Target, a DUF1697 domain-containing protein from Henriciella (possibly one domain of it): MNQWVVFLRGVNVGGNNKLPMKPLRDAMEAAGFEDVQTYIQSGNIVFRSSHASADAVGKAVTKLIEGAFGFAPRSHVRSADQLSRAIADNPFATKAQNDPKTVHVFFLAEAPGHKADLDAIYDLRAKSERTELIDDVFYLYAPDGIGRSKLVAQIEKWIPVPMTERNLRTVLAVHAMAATEGS

Starting design, a 72-residue minibinder: MKIETEEEVKEEYEFVQKRLKYLADLGGLWFEIPFASLIIEQALSDFLKGKISAEEAKEVFQKTLKEFEEKF

Modelled complex:
């Protein structure tokens, strides 16, 4: 069985949907996923599965959530190894070593290639913001937060692929959970 | 109270509501929106009723947004 990480994008498909983490863990274990853990309330899920690909894992998780909870959020899937590489590739690790929540990691459904307008992204940056696109991961260093970021407000316009975002503190915590279960 | 001040508070409320919804969707916290939205809605209501100042209401909006973004 392989170690997987799923980041759910919070797509609301029908009103006042709720996804409580304990019932989610219970439903996943009942369906044959192993060692299911969640981190905080933002749909960060770590588990073991015999599914052979990220696509298969994503479809299975979305189908299970739809059947048990009545809505189908998008699953952004990484293997434990892919998550380790995303952390290692973070160009802002030194800048944020004392405050990892200042780095925001956007997991893209695919590498955007020429679909990304990085000049538009550059023009939208605040003076304090720094960015880097590496394969299917977009990194944002935002020491002043993202609540008022013009870049974040428009990122899906200029990088038009499905995405979800977590701060680096969350990414590191989820990675530690995956490493513990994977030993 | 001036029309400019009330309009300013309402504009900040709408900005924070839109940003809460977007950040929640982007970061998977969509079920947290009702709680955060209720906090800022109550602050807007309290301001319109004269129970708190414009500065106090805007401070609640800003604090709610900042605390929310730190949950990702």
């Amino acid at each position: 069985m392989n170690q997987w990480v799923v980041f759910l994008r919070g797509v609301n498909v029908g009103g006042n949907n709720k996804l409580p983490m304990k019932p989610l863990r219970d439903a996943m274990e009942a369906a044959g996923f192993e060692d299911v853990q969640t981190y905080i309330q933002s749909g960060n899920i770590v588990f073991r599965s015999s599914h052979a690909s990220a696509d298969a894992v994503g479809k299975a998780v979305t189908k299970l959530i739809e059947g048990a909870f009545g809505f189908a959020p998008r699953s952004h899937v990484r293997s434990a190894d892919q998550l380790s590489r995303a952390i290692a590739d973070n160009p802002f690790a030194t800048k944020a070593q004392n405050d990892p929540k200042t780095v925001h990691v956007f997991f893209l459904a695919e590498a955007p290639g020429h679909k990304a307008d990085l000049d538009a992204i550059y023009d939208l940056r605040a003076k304090s913001e720094r960015t880097e696109l590496i394969d299917d991961v977009f990194y944002l260093y935002a020491p002043d937060g993202i609540g008022r970021s013009k870049l974040v407000a428009q990122i899906e316009k200029w990088i038009p692929v499905p995405m979800t975002e977590r701060n680096l503190r969350t990414v590191l915590a989820v990675h530690a959970m995956a490493a513990t279960e994977g030993s | 109270m001036k029309i400019e001040t009330e309009e300013e508070v309402k504009e900040e409320y709408e900005f924070v509501q839109k940003r809460l919804k977007y950040l929640a969707d982007l970061g998977g916290l969509w079920f947290e929106i009702p709680f955060a939205s209720l906090i800022i809605e109550q602050a807007l209501s309290d301001f319109l009723k004269g129970k708190i100042s414009a500065e106090e209401a805007k401070e609640v909006f800003q604090k709610t947004l900042k605390e929310f973004e730190e949950k990702f």

The site comprised the target's loop from Arg9 onward, the Gln41–Ser42 turn, the Gly145–Arg148 loop with the helix after it, and the Met163–Asn167 strand. The binder met it with helix 1, the following loop, and the end of helix 3 with its short tail. All structures here were computed, and the effects on binding, however believable, are forecasts that were never measured.

The first variant, Y13F, removed a hydroxyl from a helix 1 residue that had no lasting contact with the target. Predicted binding persisted essentially unchanged, and the starting design remained the incumbent. Phe13 made no lasting contact either, so the hydroxyl probably mattered little to the interface.

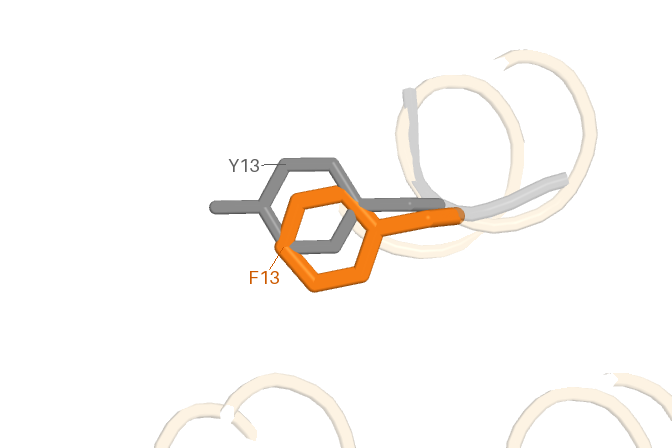
Y13F, with no target residue near enough to draw; close-ups show the old side chain in gray, the new in orange and target residues in blue. Dashes in these pictures mark polar contacts in a single prediction; some don't hold up in repeat predictions, and the text doesn't count them.

E12Q/G28W altered Glu12 in helix 1, which formed a salt bridge with the target's Arg148, and Gly28 in the loop, which grazed the target's Leu8, Gly10, Gln41–Gly43 and Arg166. Modelled binding trailed far behind the incumbent's. No reliable pose emerged. Glutamine gave up the charge, and tryptophan may have been too bulky for so enclosed a spot, but their effects could not be separated.

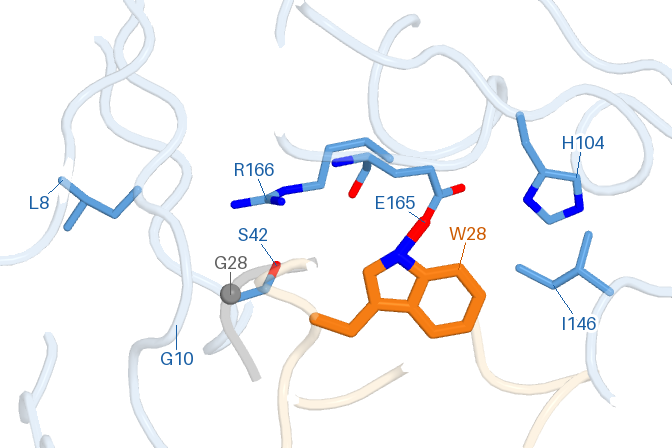
G28W among target residues including Leu8, Gly10, Ser42 and Arg166.

D25Y/L26F put aromatic rings near the end of helix 1. Asp25 had formed a salt bridge with the target's Arg9 and backbone hydrogen bonds with Arg9 and Gly10. Leu26 had rested against the target's Met163 and Glu165 while hydrogen bonding through its backbone to Thr164 and Glu165. Together, the substitutions gave a severely compromised predicted affinity. The complex could not be modelled with confidence. Backbone bonds demand a close approach, which either ring might have obstructed.

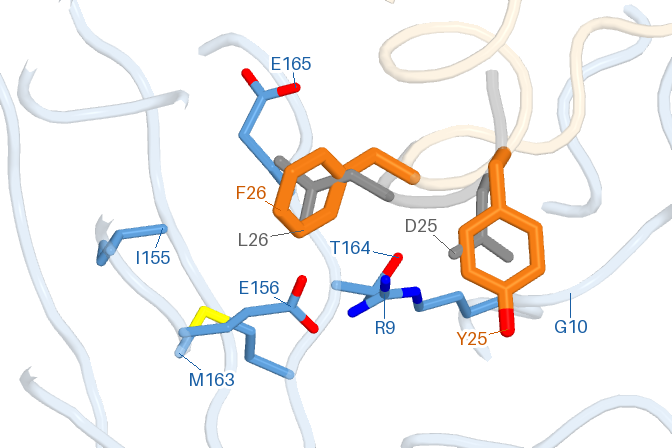
D25Y/L26F with the target's Arg9, Gly10 and Met163–Glu165.

F15Q/F72Y changed Phe15, which lay against the target's Arg148, and the terminal Phe72, whose backbone bonded to the target's Asn167 and Thr170. For this variant, binding probably deteriorated. Tyr72 packed against the target's Ile146, Glu165 and Asn167 without the earlier backbone bonds, and the binder's Arg19 gained packing on Gly147. Gln15 lost touch with the target, and the Glu12–Arg148 salt bridge disappeared. Phe15 may have held the arginine in place for that bridge, though either substitution could have caused the decline.

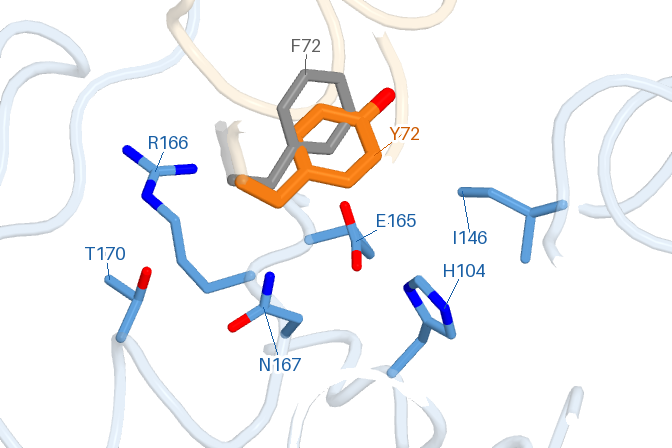
F72Y beside the target's Ile146, Glu165, Asn167 and Thr170.

L26S, on its own, put a small polar side chain where leucine had lain along the target's Met163–Glu165 strand. Computed binding fell far short of the incumbent's, and the variant found no convincing pose. Serine has the same backbone groups to offer, so leucine's nonpolar packing was presumably needed to seat this end of the helix.

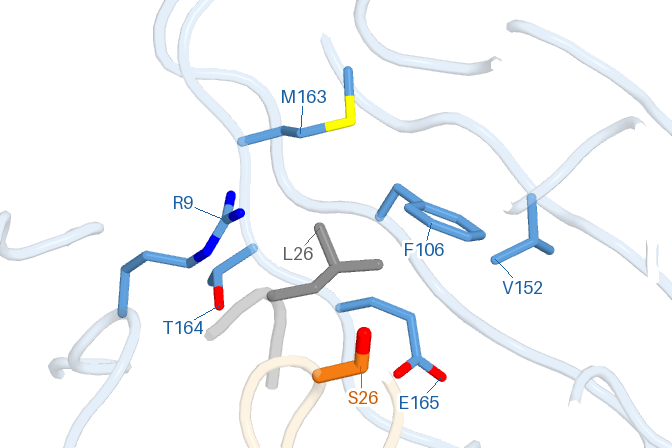
L26S with target residues including Phe106, Val152 and Met163–Glu165.

E12R reversed the charge of the binder residue paired with the target's Arg148. Introduced into the binder, it sharply reduced predicted affinity. There was no trustworthy pose to inspect, but the likely reason was that an attraction had become a repulsion between two arginines.

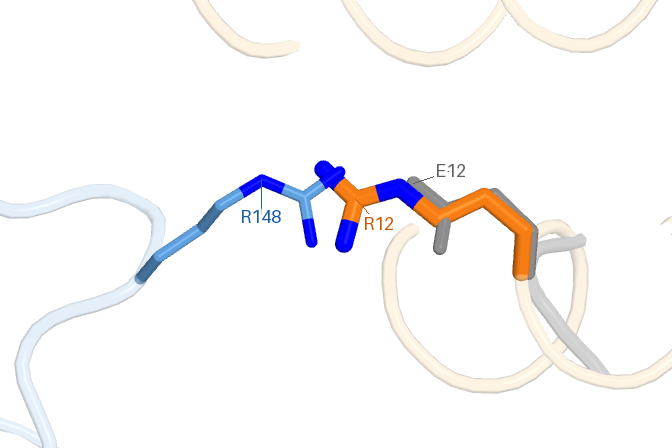
E12R near the target's Arg148, with the variant laid onto the earlier design's pose.

A24D/L26M charged Ala24, which had no persistent target contact, and replaced the Leu26 that sat on the target's strand. Binding probably deteriorated badly, with no dependable model of the complex. Methionine is nonpolar but unbranched and more flexible, so it may have fitted less snugly. Aspartate is also a poor helix former, and the blame could not be assigned.

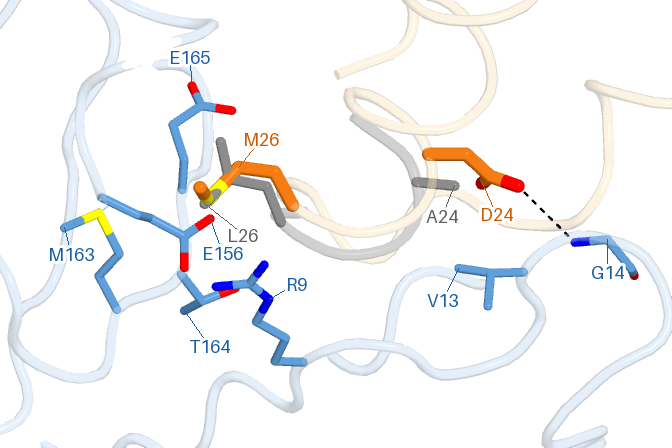
A24D/L26M with the target's Val13, Gly14 and Met163–Glu165.

E12K placed a different positive side chain at the binder's salt bridge to Arg148. Predicted binding trailed the incumbent's. Lys12 made no steady contact, and the binder lost Phe15's packing on Arg148, Trp30's on Gly10 and Phe72's backbone pairing with Asn167. New contacts from Leu26 to the target's Phe106, Trp30 to Gln41 and Gln62 to Arg148 evidently did not compensate. The drop was milder than with arginine, but both results suggested that position 12 was best left acidic.

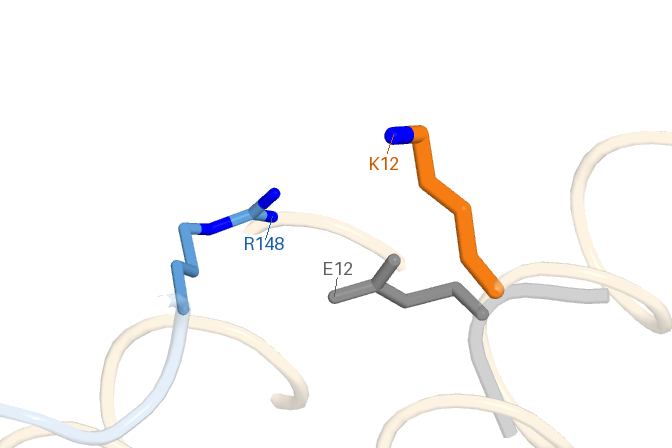
E12K and the target's Arg148.

D25E lengthened by one methylene the acid that paired with the target's Arg9. The substitution compromised modelled affinity. Glu25 kept the salt bridge and the backbone pairing with Gly10, but lost the backbone hydrogen bond to Arg9. Charge alone was apparently insufficient here, and a shorter side chain may have suited the close approach better.

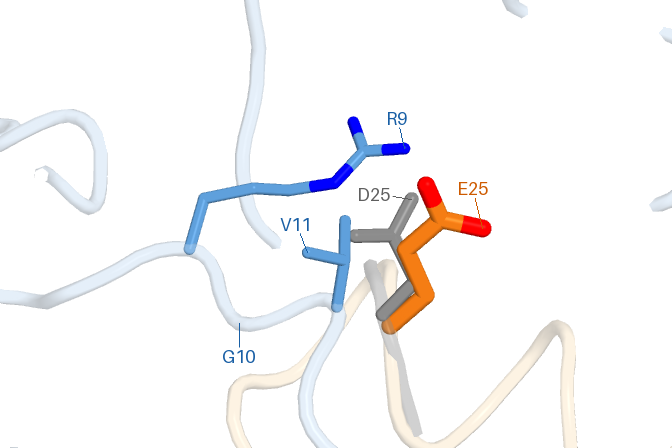
D25E against the target's Arg9, Gly10 and Val11.

E69Y replaced a helix 3 glutamate that packed on the target's Gly145 and Ile146 and hydrogen bonded to the backbone of Ile146 and Gly147. Binding probably stayed about the same, and the substitution was not kept. Tyr69 covered Gly145 through Gly147 without those bonds, while the binder's Leu23 lost contact with Ile146 and its Trp30 with Gly10. Ring packing may have roughly offset the losses.

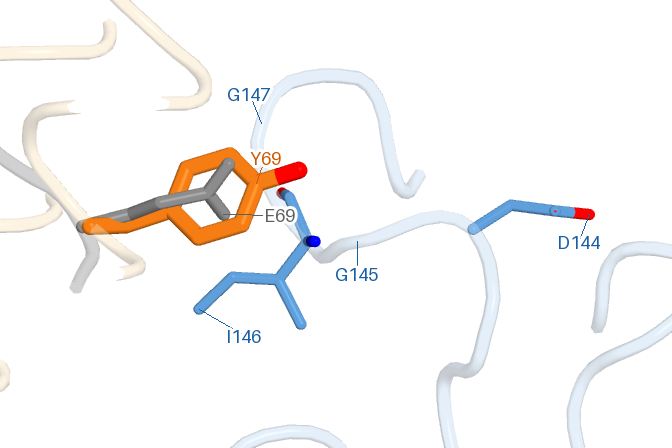
E69Y beside the target's Asp144–Gly147.

R19L/Y22M changed two residues on one face of helix 1. Arg19 had bonded to the backbone of the target's Gly147 and lain against Arg148; Tyr22 had packed on the target's Val152 and bonded to Glu156. Computed binding lagged far behind the incumbent's, and no pose was credible. Neither new side chain could supply those hydrogen bonds, and the ring was gone too, but this variant could not show which loss mattered.

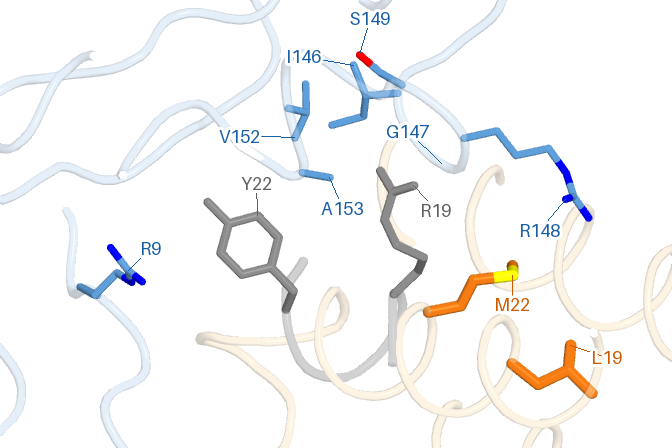
R19L/Y22M laid onto the earlier design's pose, with the target's Gly147, Arg148 and Val152.

Y22F kept the ring on the target's Val152 and removed the hydroxyl that bonded to Glu156. Predicted affinity was conserved, leaving the incumbent in place. Phe22 packed on Val152 and Ala153. The hydrogen bond therefore looked dispensable, which pointed to Arg19 or the ring as the costlier loss in the preceding variant.

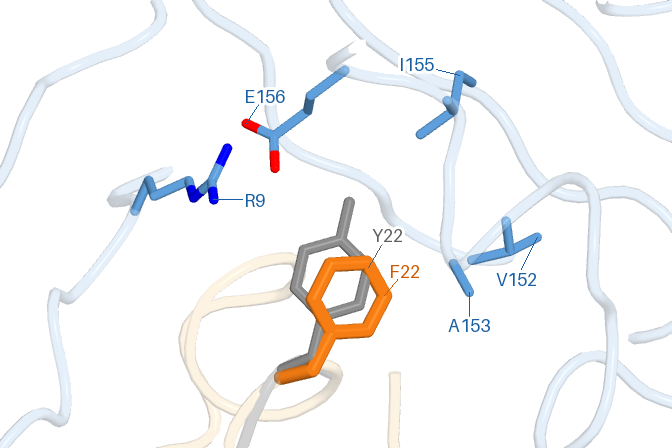
Y22F with the target's Val152, Ala153 and Glu156.

K71Q neutralized a helix 3 lysine that only brushed the target's Ile40 and Thr170. Binding probably persisted much as before, and the substitution was not carried forward. Gln71 brushed the same residues plus Asn167, consistent with a peripheral position where charge counted for little.

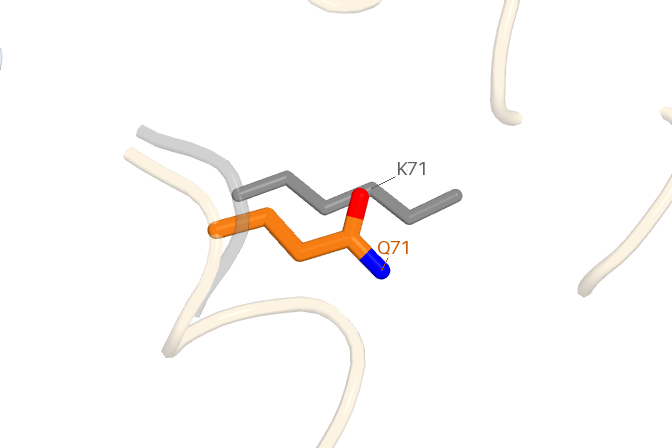
K71Q, with no target residue close enough to be drawn.

F72M exchanged the terminal ring for a flexible side chain, at the residue whose backbone bonded to the target's Asn167 and Thr170. Predicted binding surpassed the incumbent's, and this variant took its place. Met72 packed on the target's Ile146 and Glu165 while retaining backbone bonds to Asn167 and Thr170. Elsewhere, the binder's Asp25 gained packing on Arg9 and Leu26 on Thr164, though Leu23 lost Ile146. Methionine perhaps allowed packing and backbone bonding together, whereas phenylalanine had shown only the bonds and tyrosine only the packing.

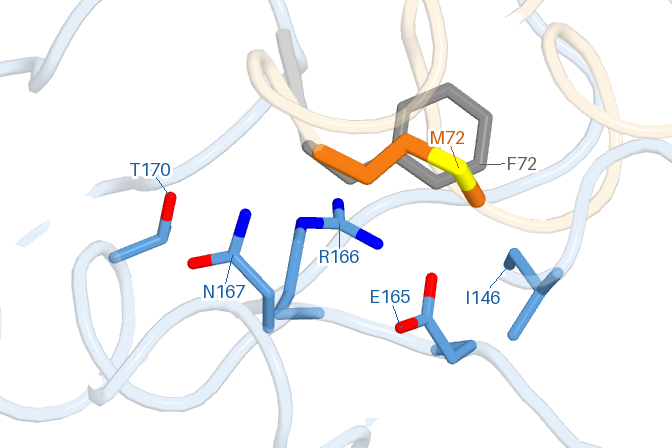
F72M with the target's Ile146, Glu165, Asn167 and Thr170.

L26G/F31Y was built on the F72M design. There, Leu26 packed on and bonded to the target's Thr164 and Glu165, and the loop residue Phe31 touched the target's Leu19, Pro20 and Gln41. The pair greatly weakened predicted affinity and left the pose unresolved. Glycine removed the side chain and tends to destabilize helices, which fitted the earlier results at position 26, although the added hydroxyl on Tyr31 could have contributed.

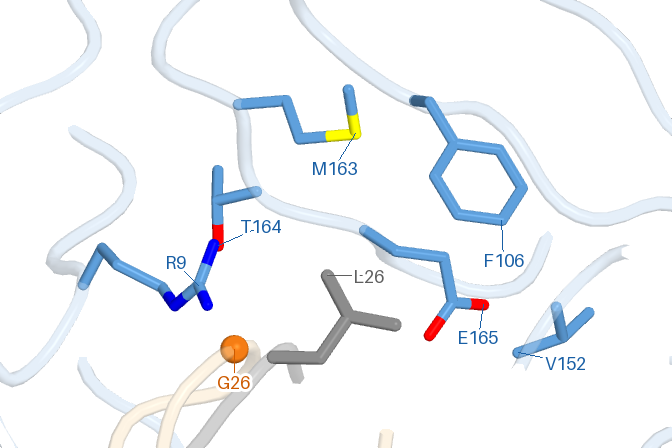
L26G with target residues including Phe106, Val152 and Met163–Glu165.

D25S/I33F, also built on F72M, changed Asp25, which packed and formed a salt bridge with the target's Arg9 and bonded to the Gly10 backbone, and Ile33 in helix 2, which had no stable target contact. Binding probably improved, and this variant became the incumbent. Ser25 hydrogen bonded to Arg9 and Gly10 through both side chain and backbone, and Phe33 packed on the target's Val13 and Gly14. The binder's Trp30 gained packing on Arg9 and Val13, and Leu23 regained Ile146, while Leu26 lost packing on Thr164 and Phe31 on Leu19 and Pro20. A short polar residue and a new nonpolar patch plausibly fitted this loop more closely, but neither substitution was tested alone.

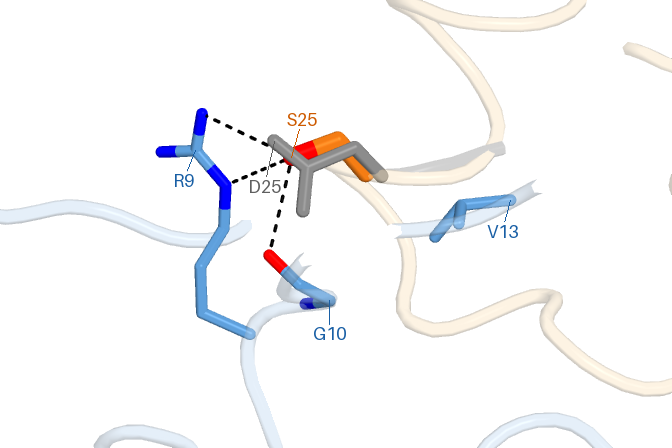
D25S with the target's Arg9, Gly10 and Val13.

The best design overall thus carried D25S/I33F/F72M. It had a confidently modelled interface and was predicted to bind far better than the starting design.

Final design: MKIETEEEVKEEYEFVQKRLKYLASLGGLWFEFPFASLIIEQALSDFLKGKISAEEAKEVFQKTLKEFEEKM

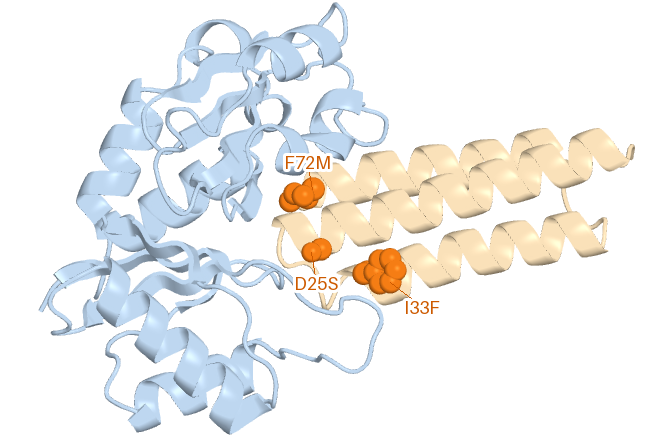
The whole final complex, with the target pale blue, the binder pale orange and the side chains that differ from the start as orange spheres.

For this target, the predictions favored a binder with leucine at position 26 against the Met163–Glu165 strand, and an acid at 12 facing Arg148, probably supported by Phe15 and Arg19. Along the target's Arg9 loop, they favored a short hydrogen-bonding residue at 25 combined with an aromatic at 33, alongside Trp30, which packed extensively but was never varied. At the terminus they preferred methionine, with its backbone bonded to the target's Asn167 and Thr170, although its side-chain packing did not persist in the final model. Either tyrosine or phenylalanine served at 22, and positions 13, 69 and 71 tolerated the substitutions tried. The predictions argued against a positive charge at 12, a longer side chain at 25 and replacing Leu26, and, less certainly, against bulk at Gly28.